# Mutating a nanobody against a CSD domain-containing protein

The target is a CSD domain-containing protein from Actinomycetes.

Target sequence: MVTATVREWNDEEGWGVLDSPETPGGCFGHYSDIQAPGFRTLSPGQQVDLKWEAPGFKQDGYDYRAVSIAPRRA

Starting nanobody, numbered sequentially along the chain: EVQLVESGGGLVQPGGSLTLSCAASGFSFIIENMAWYRQAPGKKRELVAGIDEGGSATYMDSVKGRFTISRDNAKNSVYLQMNSLRAEDTAVYYCATQYRPPGGGSRRGGVLWGQGTLVTVSS

Folding the sequences together gives this model.
Amino acid sequence: MVTATVREWNDEEGWGVLDSPETPGGCFGHYSDIQAPGFRTLSPGQQVDLKWEAPGFKQDGYDYRAVSIAPRRA
Amino acid sequence: EVQLVESGGGLVQPGGSLTLSCAASGFSFIIENMAWYRQAPGKKRELVAGIDEGGSATYMDSVKGRFTISRDNAKNSVYLQMNSLRAEDTAVYYCATQYRPPGGGSRRGGVLWGQGTLVTVSS
């Protein structure tokens, strides 16, 4: 689990990219990986706690994908 | 054909109230989470309120205590009760859903958006 920063988030389709030192090139995230009540979305620049995996293939162009994304409370 | 249909927008005086409704139809998917977004002219679309399958609601700070989101799962509908309306609440309000395929096992779902309903708060 690492601290990651949201690089971009596509609300229209419910996915985005997270940046962390452990996921060079970026980590693909989907709204279903977000551990939050209500409607699941993120904002660029937001800090999250990221659990990631390297599945051995590219997920939408990324070497890493999120397993769990826990938004930090404000 | 899959549709989200918003209704309930209109013109209202400051301090007034409106109830927005959004009904989903034509779905063979499972609706997980529902939300209201809004977009004022020249501004970015912003999340106003969200509600999950279990009924847990979240709100943007500026609407807490004034707006209430609720849902009726039997009707695949979401509502936004807007009280103590202010001029800055003027916007097009959009309904959004996060859905998953039936049967489970897949992590991929999608987001579906309505066409929007205009709310104008003016003296």

Every structure and binding outcome here comes from computation, not measurement.

## Round 1: N33S+D52F

The binder bearing N33S+D52F is predicted to fall far short of the parent sequence, here the starting nanobody. In the parent, Asn33 in CDR1 rests against the target's loop residues Gly38 and Phe39, while Asp52 in CDR2 contacts Gly38 and hydrogen bonds to its backbone. The variant cannot be placed reliably on the target. Phenylalanine's side chain cannot make that bond and serine offers less packing surface, so either mutation could be responsible.

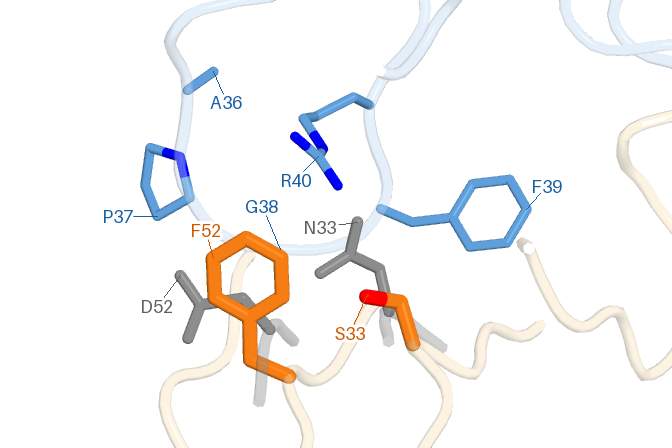
D52F and N33S are shown near target Gly38 and Phe39, with old side chains in gray, new ones in orange and target residues in blue. Throughout, dashed lines are the polar contacts of just the one model drawn; the description keeps to bonds found in a majority of the models.

## Round 2: N33D+V111W

Against the parent sequence, N33D+V111W loses on predicted affinity. Binder Val111, in CDR3, normally nestles against target Glu13 and Tyr31, where tryptophan may be too large. Aspartate keeps the shape of binder Asn33 but puts a charge beside the target's nonpolar Phe39. Both explanations are tentative, since the variant's binding geometry is uncertain.

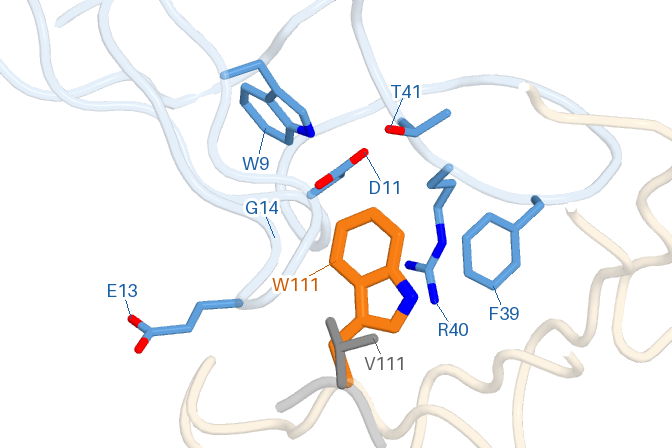
V111W is shown with target Trp9, Asp11, Glu13 and Phe39.

## Round 3: S28T+G54D+Q98R+R108Y

The variant assessed here is S28T+G54D+Q98R+R108Y, and its computed binding is much weaker than the parent's. No dependable complex emerges. In the parent, Ser28 and Gly54 make no steady target contact, and Arg108 only grazes the surface. Gln98 in CDR3, however, fits against target Tyr31, Phe39 and Arg40 and hydrogen bonds to the Arg40 backbone. Its replacement is the likeliest cause, though it is not tested alone.

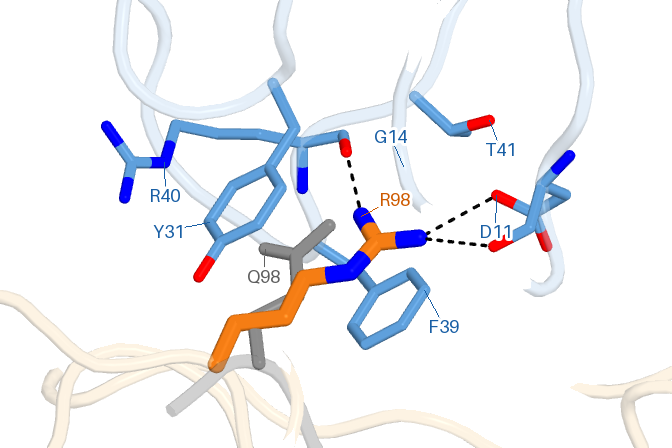
Q98R is shown among target Tyr31, Phe39 and Arg40.

## Round 4: Q98W+R108N

For Q98W+R108N, predicted binding is far lower, and the model finds no convincing arrangement of the two proteins. Tryptophan might seem a natural partner for the target's aromatic Tyr31 and Phe39. Yet its rigid rings probably cannot occupy the space of binder Gln98 while preserving the hydrogen bond to target Arg40.

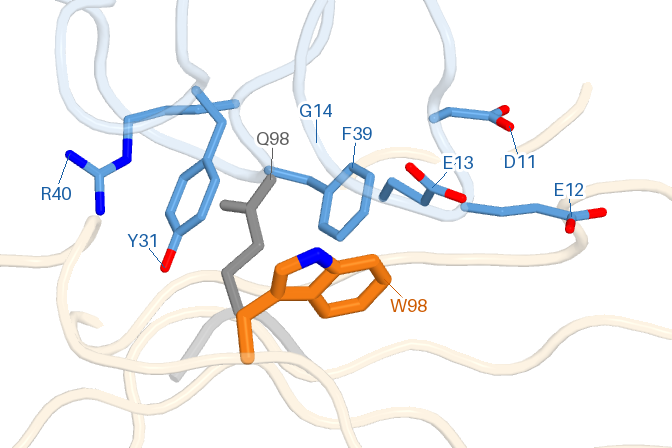
Q98W is shown beside target Tyr31, Phe39 and Arg40.

## Round 5: N33Y+Q98F

With N33Y+Q98F, modelled engagement with the target likely fades sharply. The binder's Asn33 and Gln98 both lie against target Phe39, and both amides now become aromatic rings. Crowding around Phe39 is a reasonable inference, although the new contacts cannot be established.

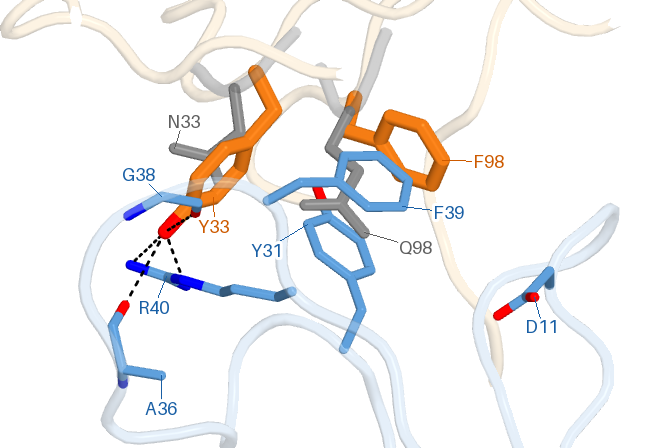
N33Y and Q98F appear with target Tyr31, Gly38, Phe39 and Arg40.

## Round 6: R100M+G109M

R100M+G109M is predicted to render the binder far less potent at binding the target. In the parent's CDR3, Arg100 only brushes target Tyr31, whereas Gly109 hydrogen bonds through its backbone to target His30. Glycine allows close approach and unusual backbone angles, which methionine may prevent. There is no reliable structure of the variant to confirm this.

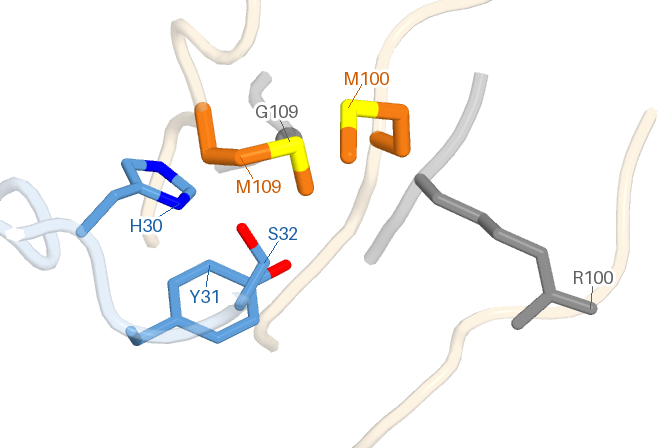
G109M and R100M are shown with target His30, Tyr31 and Ser32.

## Round 7: T58A+G109A

The binder bearing T58A+G109A underperforms the parent sequence in the prediction, and its placement is unresolved. Binder Thr58, in CDR2, has only glancing contact with the target's Pro37 to Phe39 loop. Suspicion therefore falls again on binder position 109, where even a methyl group may disturb the backbone bond to target His30. The starting nanobody remains the parent.

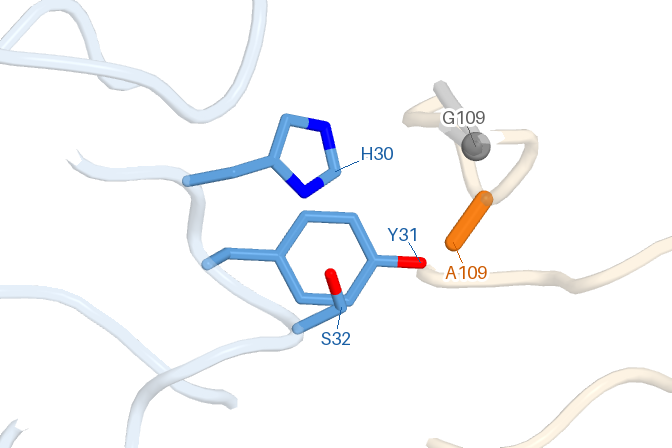
G109A is shown next to target His30, Tyr31 and Ser32.

## Round 8: R107G+R108Y

Against the parent sequence, R107G+R108Y wins on predicted affinity. Replacing binder Arg107 with glycine gives up a salt bridge to target Asp33 and hydrogen bonds to Ser32 and Ala66. Meanwhile, binder Tyr108 settles onto target Phe28, His30 and Gln59, which arginine had only skimmed.

An aromatic ring plausibly suits this largely aromatic patch well enough to outweigh the lost polar contacts, and glycine may help the loop adjust. R108Y also appeared in round 3, a reminder that a losing combination does not condemn each member. Both mutations are carried forward.

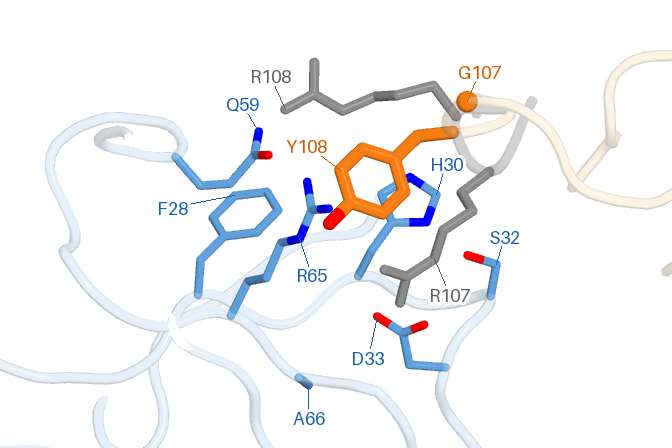
R108Y and R107G are shown with target Phe28, His30, Asp33 and Gln59.

## Round 9: M34G+G110H

Here the variant is M34G+G110H, and its computed binding is about on par with the parent's. Binder position 34, in CDR1, stays in marginal contact with target Phe39, and His110 keeps glycine's backbone hydrogen bond to target Tyr31. Elsewhere, binder Gly109 gains a backbone bond to target Ser32, while framework Tyr37 loses its hydrogen bond and packing with target Asp11. These shifts may cancel, and the parent is retained.

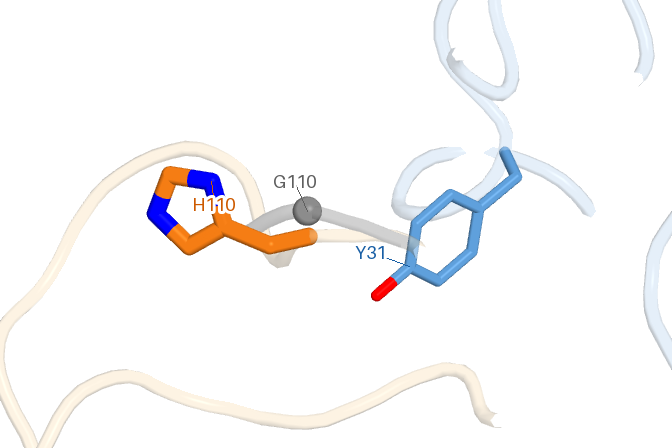
G110H is shown beside target Tyr31.

## Round 10: M34V+Y108P

For M34V+Y108P, expected binding is much lower, with no trustworthy complex to inspect. Proline removes the binder ring that covers target Phe28, His30 and Gln59, and may also distort the backbone next to binder Gly109. That seems a likelier cause than the change at binder Met34, which hardly meets the target.

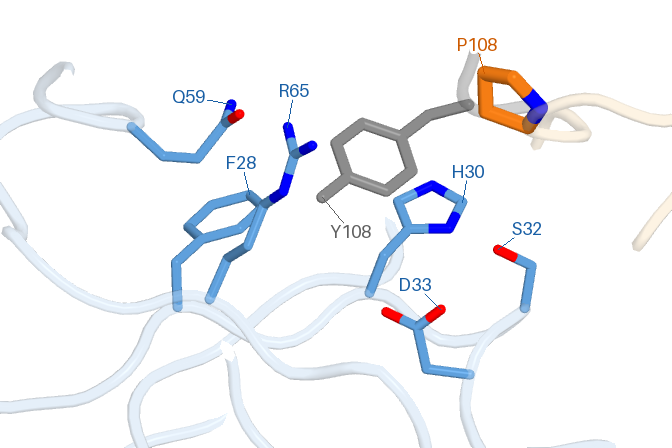
Y108P is shown with target Phe28, His30 and Gln59.

## Round 11: P101L+G110R

The P101L+G110R variant's modelled engagement with the target likely intensifies. Binder position 101, in CDR3, has no steady target contact before or after, and Arg110 preserves the backbone bond to target Tyr31. Binder Gly109 gains a backbone bond to target Ser32, as in round 9, but this time Tyr37 keeps its contacts. A subtle reshaping of CDR3 by either mutation could explain the gain. Both join the parent sequence.

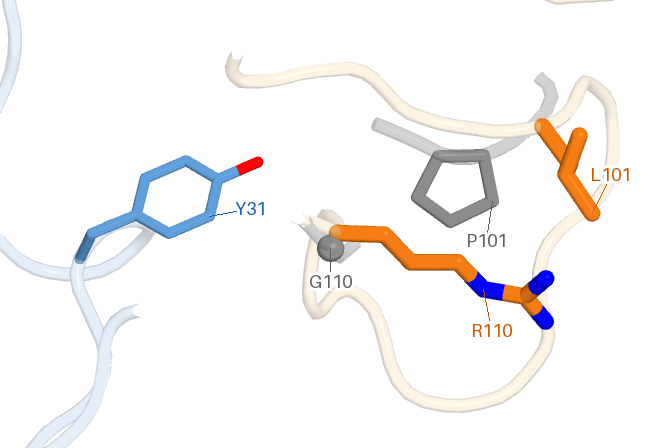
G110R and P101L are shown with target Tyr31.

## Round 12: S56G+G107R+Y108R+R110G

S56G+G107R+Y108R+R110G leaves the binder less potent in predicted binding. The CDR3 mutations restore starting residues, while position 56 in CDR2 stays peripheral. Binder Arg107 recovers its salt bridge to target Asp33 and its bond to the Ala66 backbone, but sits near the target's positively charged Arg65. Binder Arg108 makes no steady contact, and Gly109 loses its bond to target Ser32. The recovered polar contacts apparently do not cover these costs.

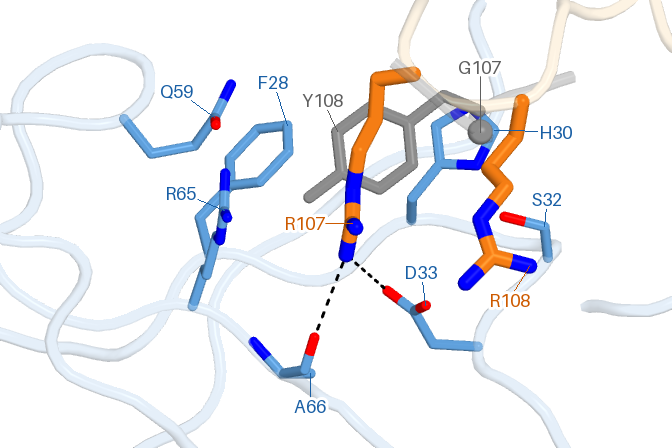
Y108R and G107R appear with target Phe28, His30, Asp33 and Arg65.

## Round 13: D52T+Y108L

The binder bearing D52T+Y108L is computed to underperform the parent sequence by a wide margin, and its orientation on the target is unclear. Leucine is hydrophobic but lacks the flat face that binder Tyr108 presents to target Phe28 and His30. Threonine may also miss the bond that binder Asp52 makes to the target's Gly38 backbone. Either loss could matter.

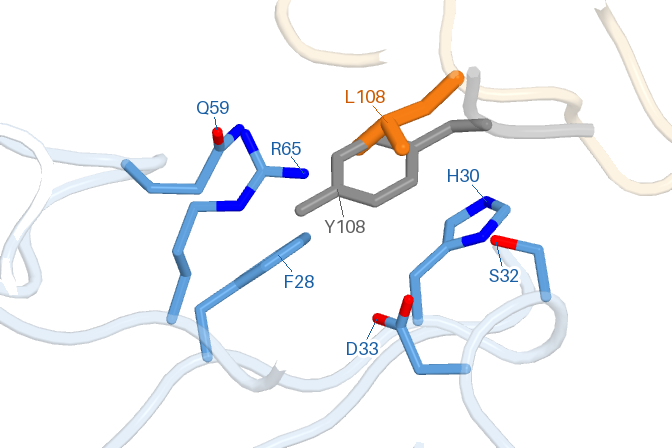
Y108L is shown near target Phe28, His30 and Gln59.

## Round 14: G50R+S56P

Against the parent sequence, G50R+S56P loses heavily on predicted affinity. Both CDR2 residues touch the target only lightly, Gly50 at Phe39 and Ser56 at Pro37 and Gly38. These contacts do not explain so large a drop, and the variant yields no credible complex. Arginine may find no room, or proline may bend CDR2 unfavorably.

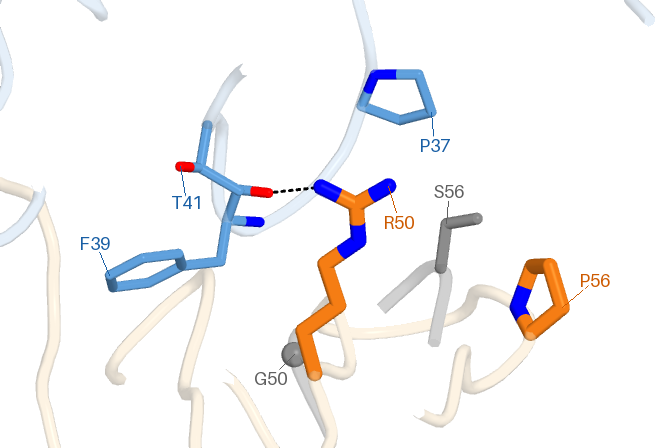
G50R and S56P are shown with target Pro37, Phe39 and Thr41.

## Round 15: Y108R+R110H

This round assesses Y108R+R110H, whose modelled binding is weaker than the parent's. Binder Arg108 still lies against target His30 and forms a salt bridge with Asp33, but it gives up tyrosine's packing with Phe28 and Gln59 and approaches the like-charged Arg65. Binder His110 retains the backbone bond to target Tyr31. The contacts thus point to position 108, where a new salt bridge seems a poor trade for aromatic packing.

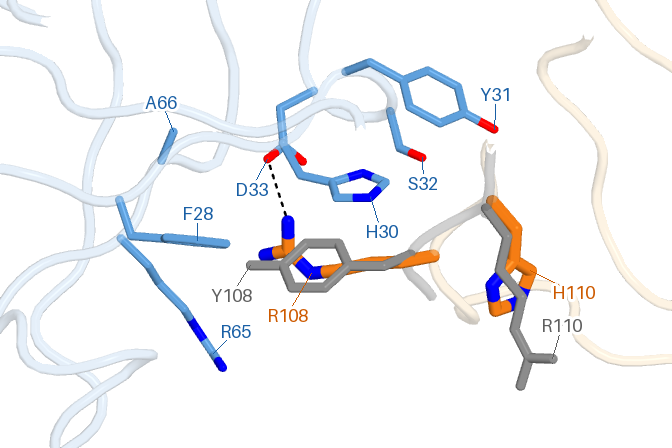
Y108R and R110H are shown with target Phe28, His30, Tyr31, Asp33 and Arg65.

## Round 16: Q98R+R110F

For Q98R+R110F, computed binding is far lower, and the new contacts are undetermined. Binder position 110 has kept its backbone bond as glycine, histidine and arginine, so it appears tolerant, though phenylalanine could be an exception. More probably, a long, charged arginine cannot reproduce the fit of binder Gln98 against target Tyr31, Phe39 and the positively charged Arg40.

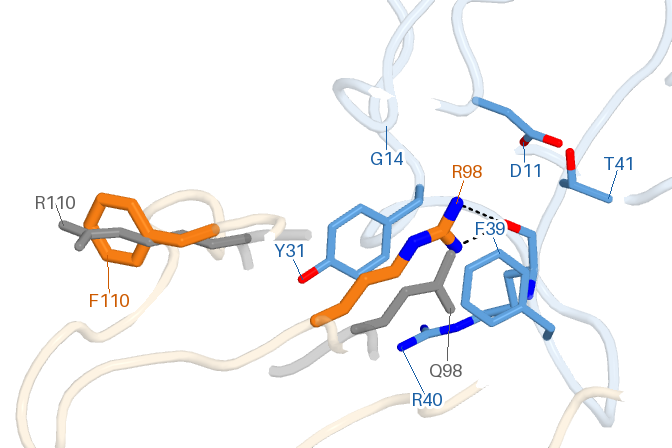
Q98R and R110F appear with target Tyr31, Phe39 and Arg40.

## Round 17: S28G+S56G+P102L+R110H

With S28G+S56G+P102L+R110H, predicted engagement with the target likely strengthens. Binder positions 28 in CDR1 and 102 in CDR3 still make no steady target contact. Binder Gly56 merely brushes target Gly38, and His110 makes the same backbone bond to target Tyr31 as arginine did. The contacts do not explain the gain, which may reflect altered loop flexibility. All four mutations pass into the parent sequence.

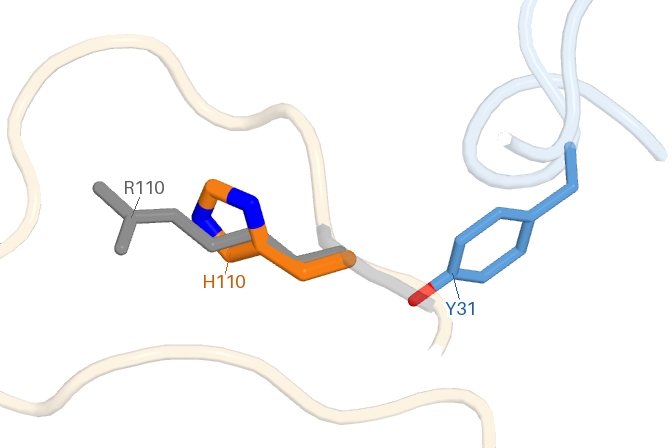
R110H is shown next to target Tyr31.

## Round 18: N33Q+G109L

N33Q+G109L is expected to make the binder much less potent at binding the target, and no well-defined complex results. Glutamine keeps the amide of binder Asn33, but its extra length may fit poorly against target Gly38 and Phe39. Leucine adds bulk where the backbone of binder Gly109 bonds to target His30 and Ser32, echoing rounds 6 and 7.

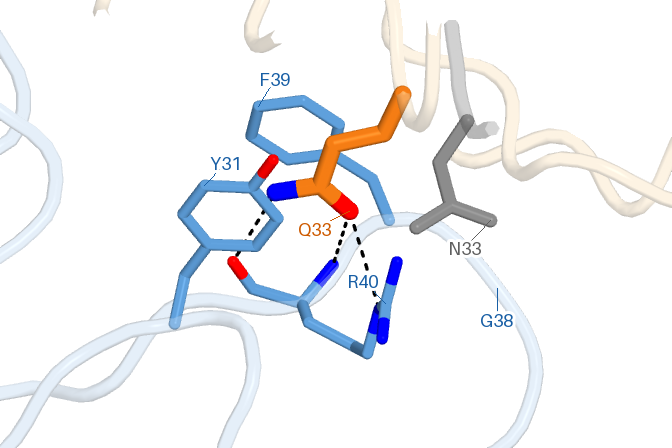
N33Q is shown with target Tyr31, Gly38, Phe39 and Arg40.

## Round 19: T58G+Q98R

The binder bearing T58G+Q98R trails far behind the parent sequence in predicted binding and cannot be positioned with confidence. Binder Thr58 only skims target Pro37 and Gly38, although glycine could loosen CDR2. The simpler reading is again the loss of binder Gln98, with its close fit and its bond to the target's Arg40 backbone. Neither mutation is kept.

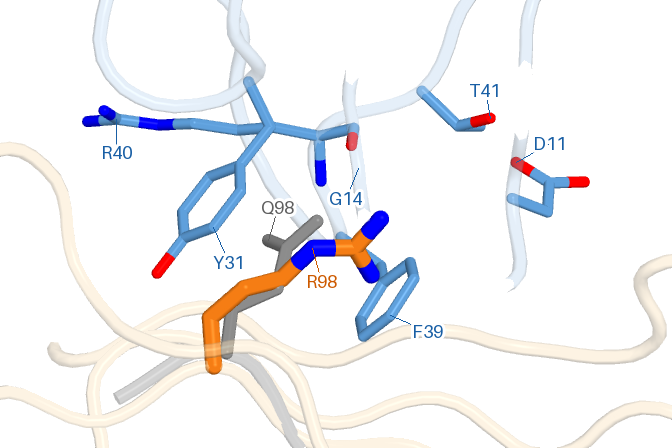
Q98R is shown near target Tyr31, Phe39 and Arg40, with the variant overlaid on the earlier design's pose.

## The best design and what the target favors

The best design comes from round 17 and is predicted to bind far better than the starting nanobody. It carries S28G+S56G+P101L+P102L+R107G+R108Y+G110H, and its interface is modelled with confidence.

Final sequence: EVQLVESGGGLVQPGGSLTLSCAASGFGFIIENMAWYRQAPGKKRELVAGIDEGGGATYMDSVKGRFTISRDNAKNSVYLQMNSLRAEDTAVYYCATQYRLLGGGSGYGHVLWGQGTLVTVSS

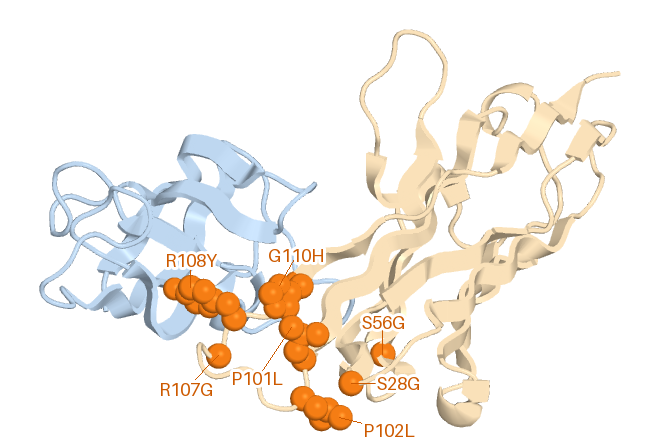
The whole final complex shows the target in pale blue and the binder in pale orange, with side chains that differ from the start as orange spheres.

Around the target's Gly38 to Arg40 loop, the predictions favor the binder's original, compact residues. Asn33, Ala35, Ala96 and Gln98 gather around Phe39, while Asp52 and Gln98 hydrogen bond to the loop's backbone. At the target's acidic Asp11 and Glu12, the binder's framework supplies aromatic packing from Tyr37 and Trp113, and Arg45 forms a salt bridge with Glu12.

On the target's Phe28 and His30 strand, the predictions favor tyrosine at binder position 108, paired with glycine at 107, over arginines that reach target Asp33 but approach Arg65. The target's His30 to Ser32 stretch is held by backbone hydrogen bonds from binder Tyr99, Gly109 and His110, with binder Glu32 and Val111 also engaging Tyr31. Position 110 accommodates histidine or arginine, whereas 109 appears to need glycine.

Every variant that changes binder Asn33, Asp52, Gln98 or Gly109 loses predicted affinity, although none of these changes is tested alone. The predictions therefore favor preserving those residues, avoiding added bulk around target Phe39, and keeping an aromatic ring against target Phe28 and His30.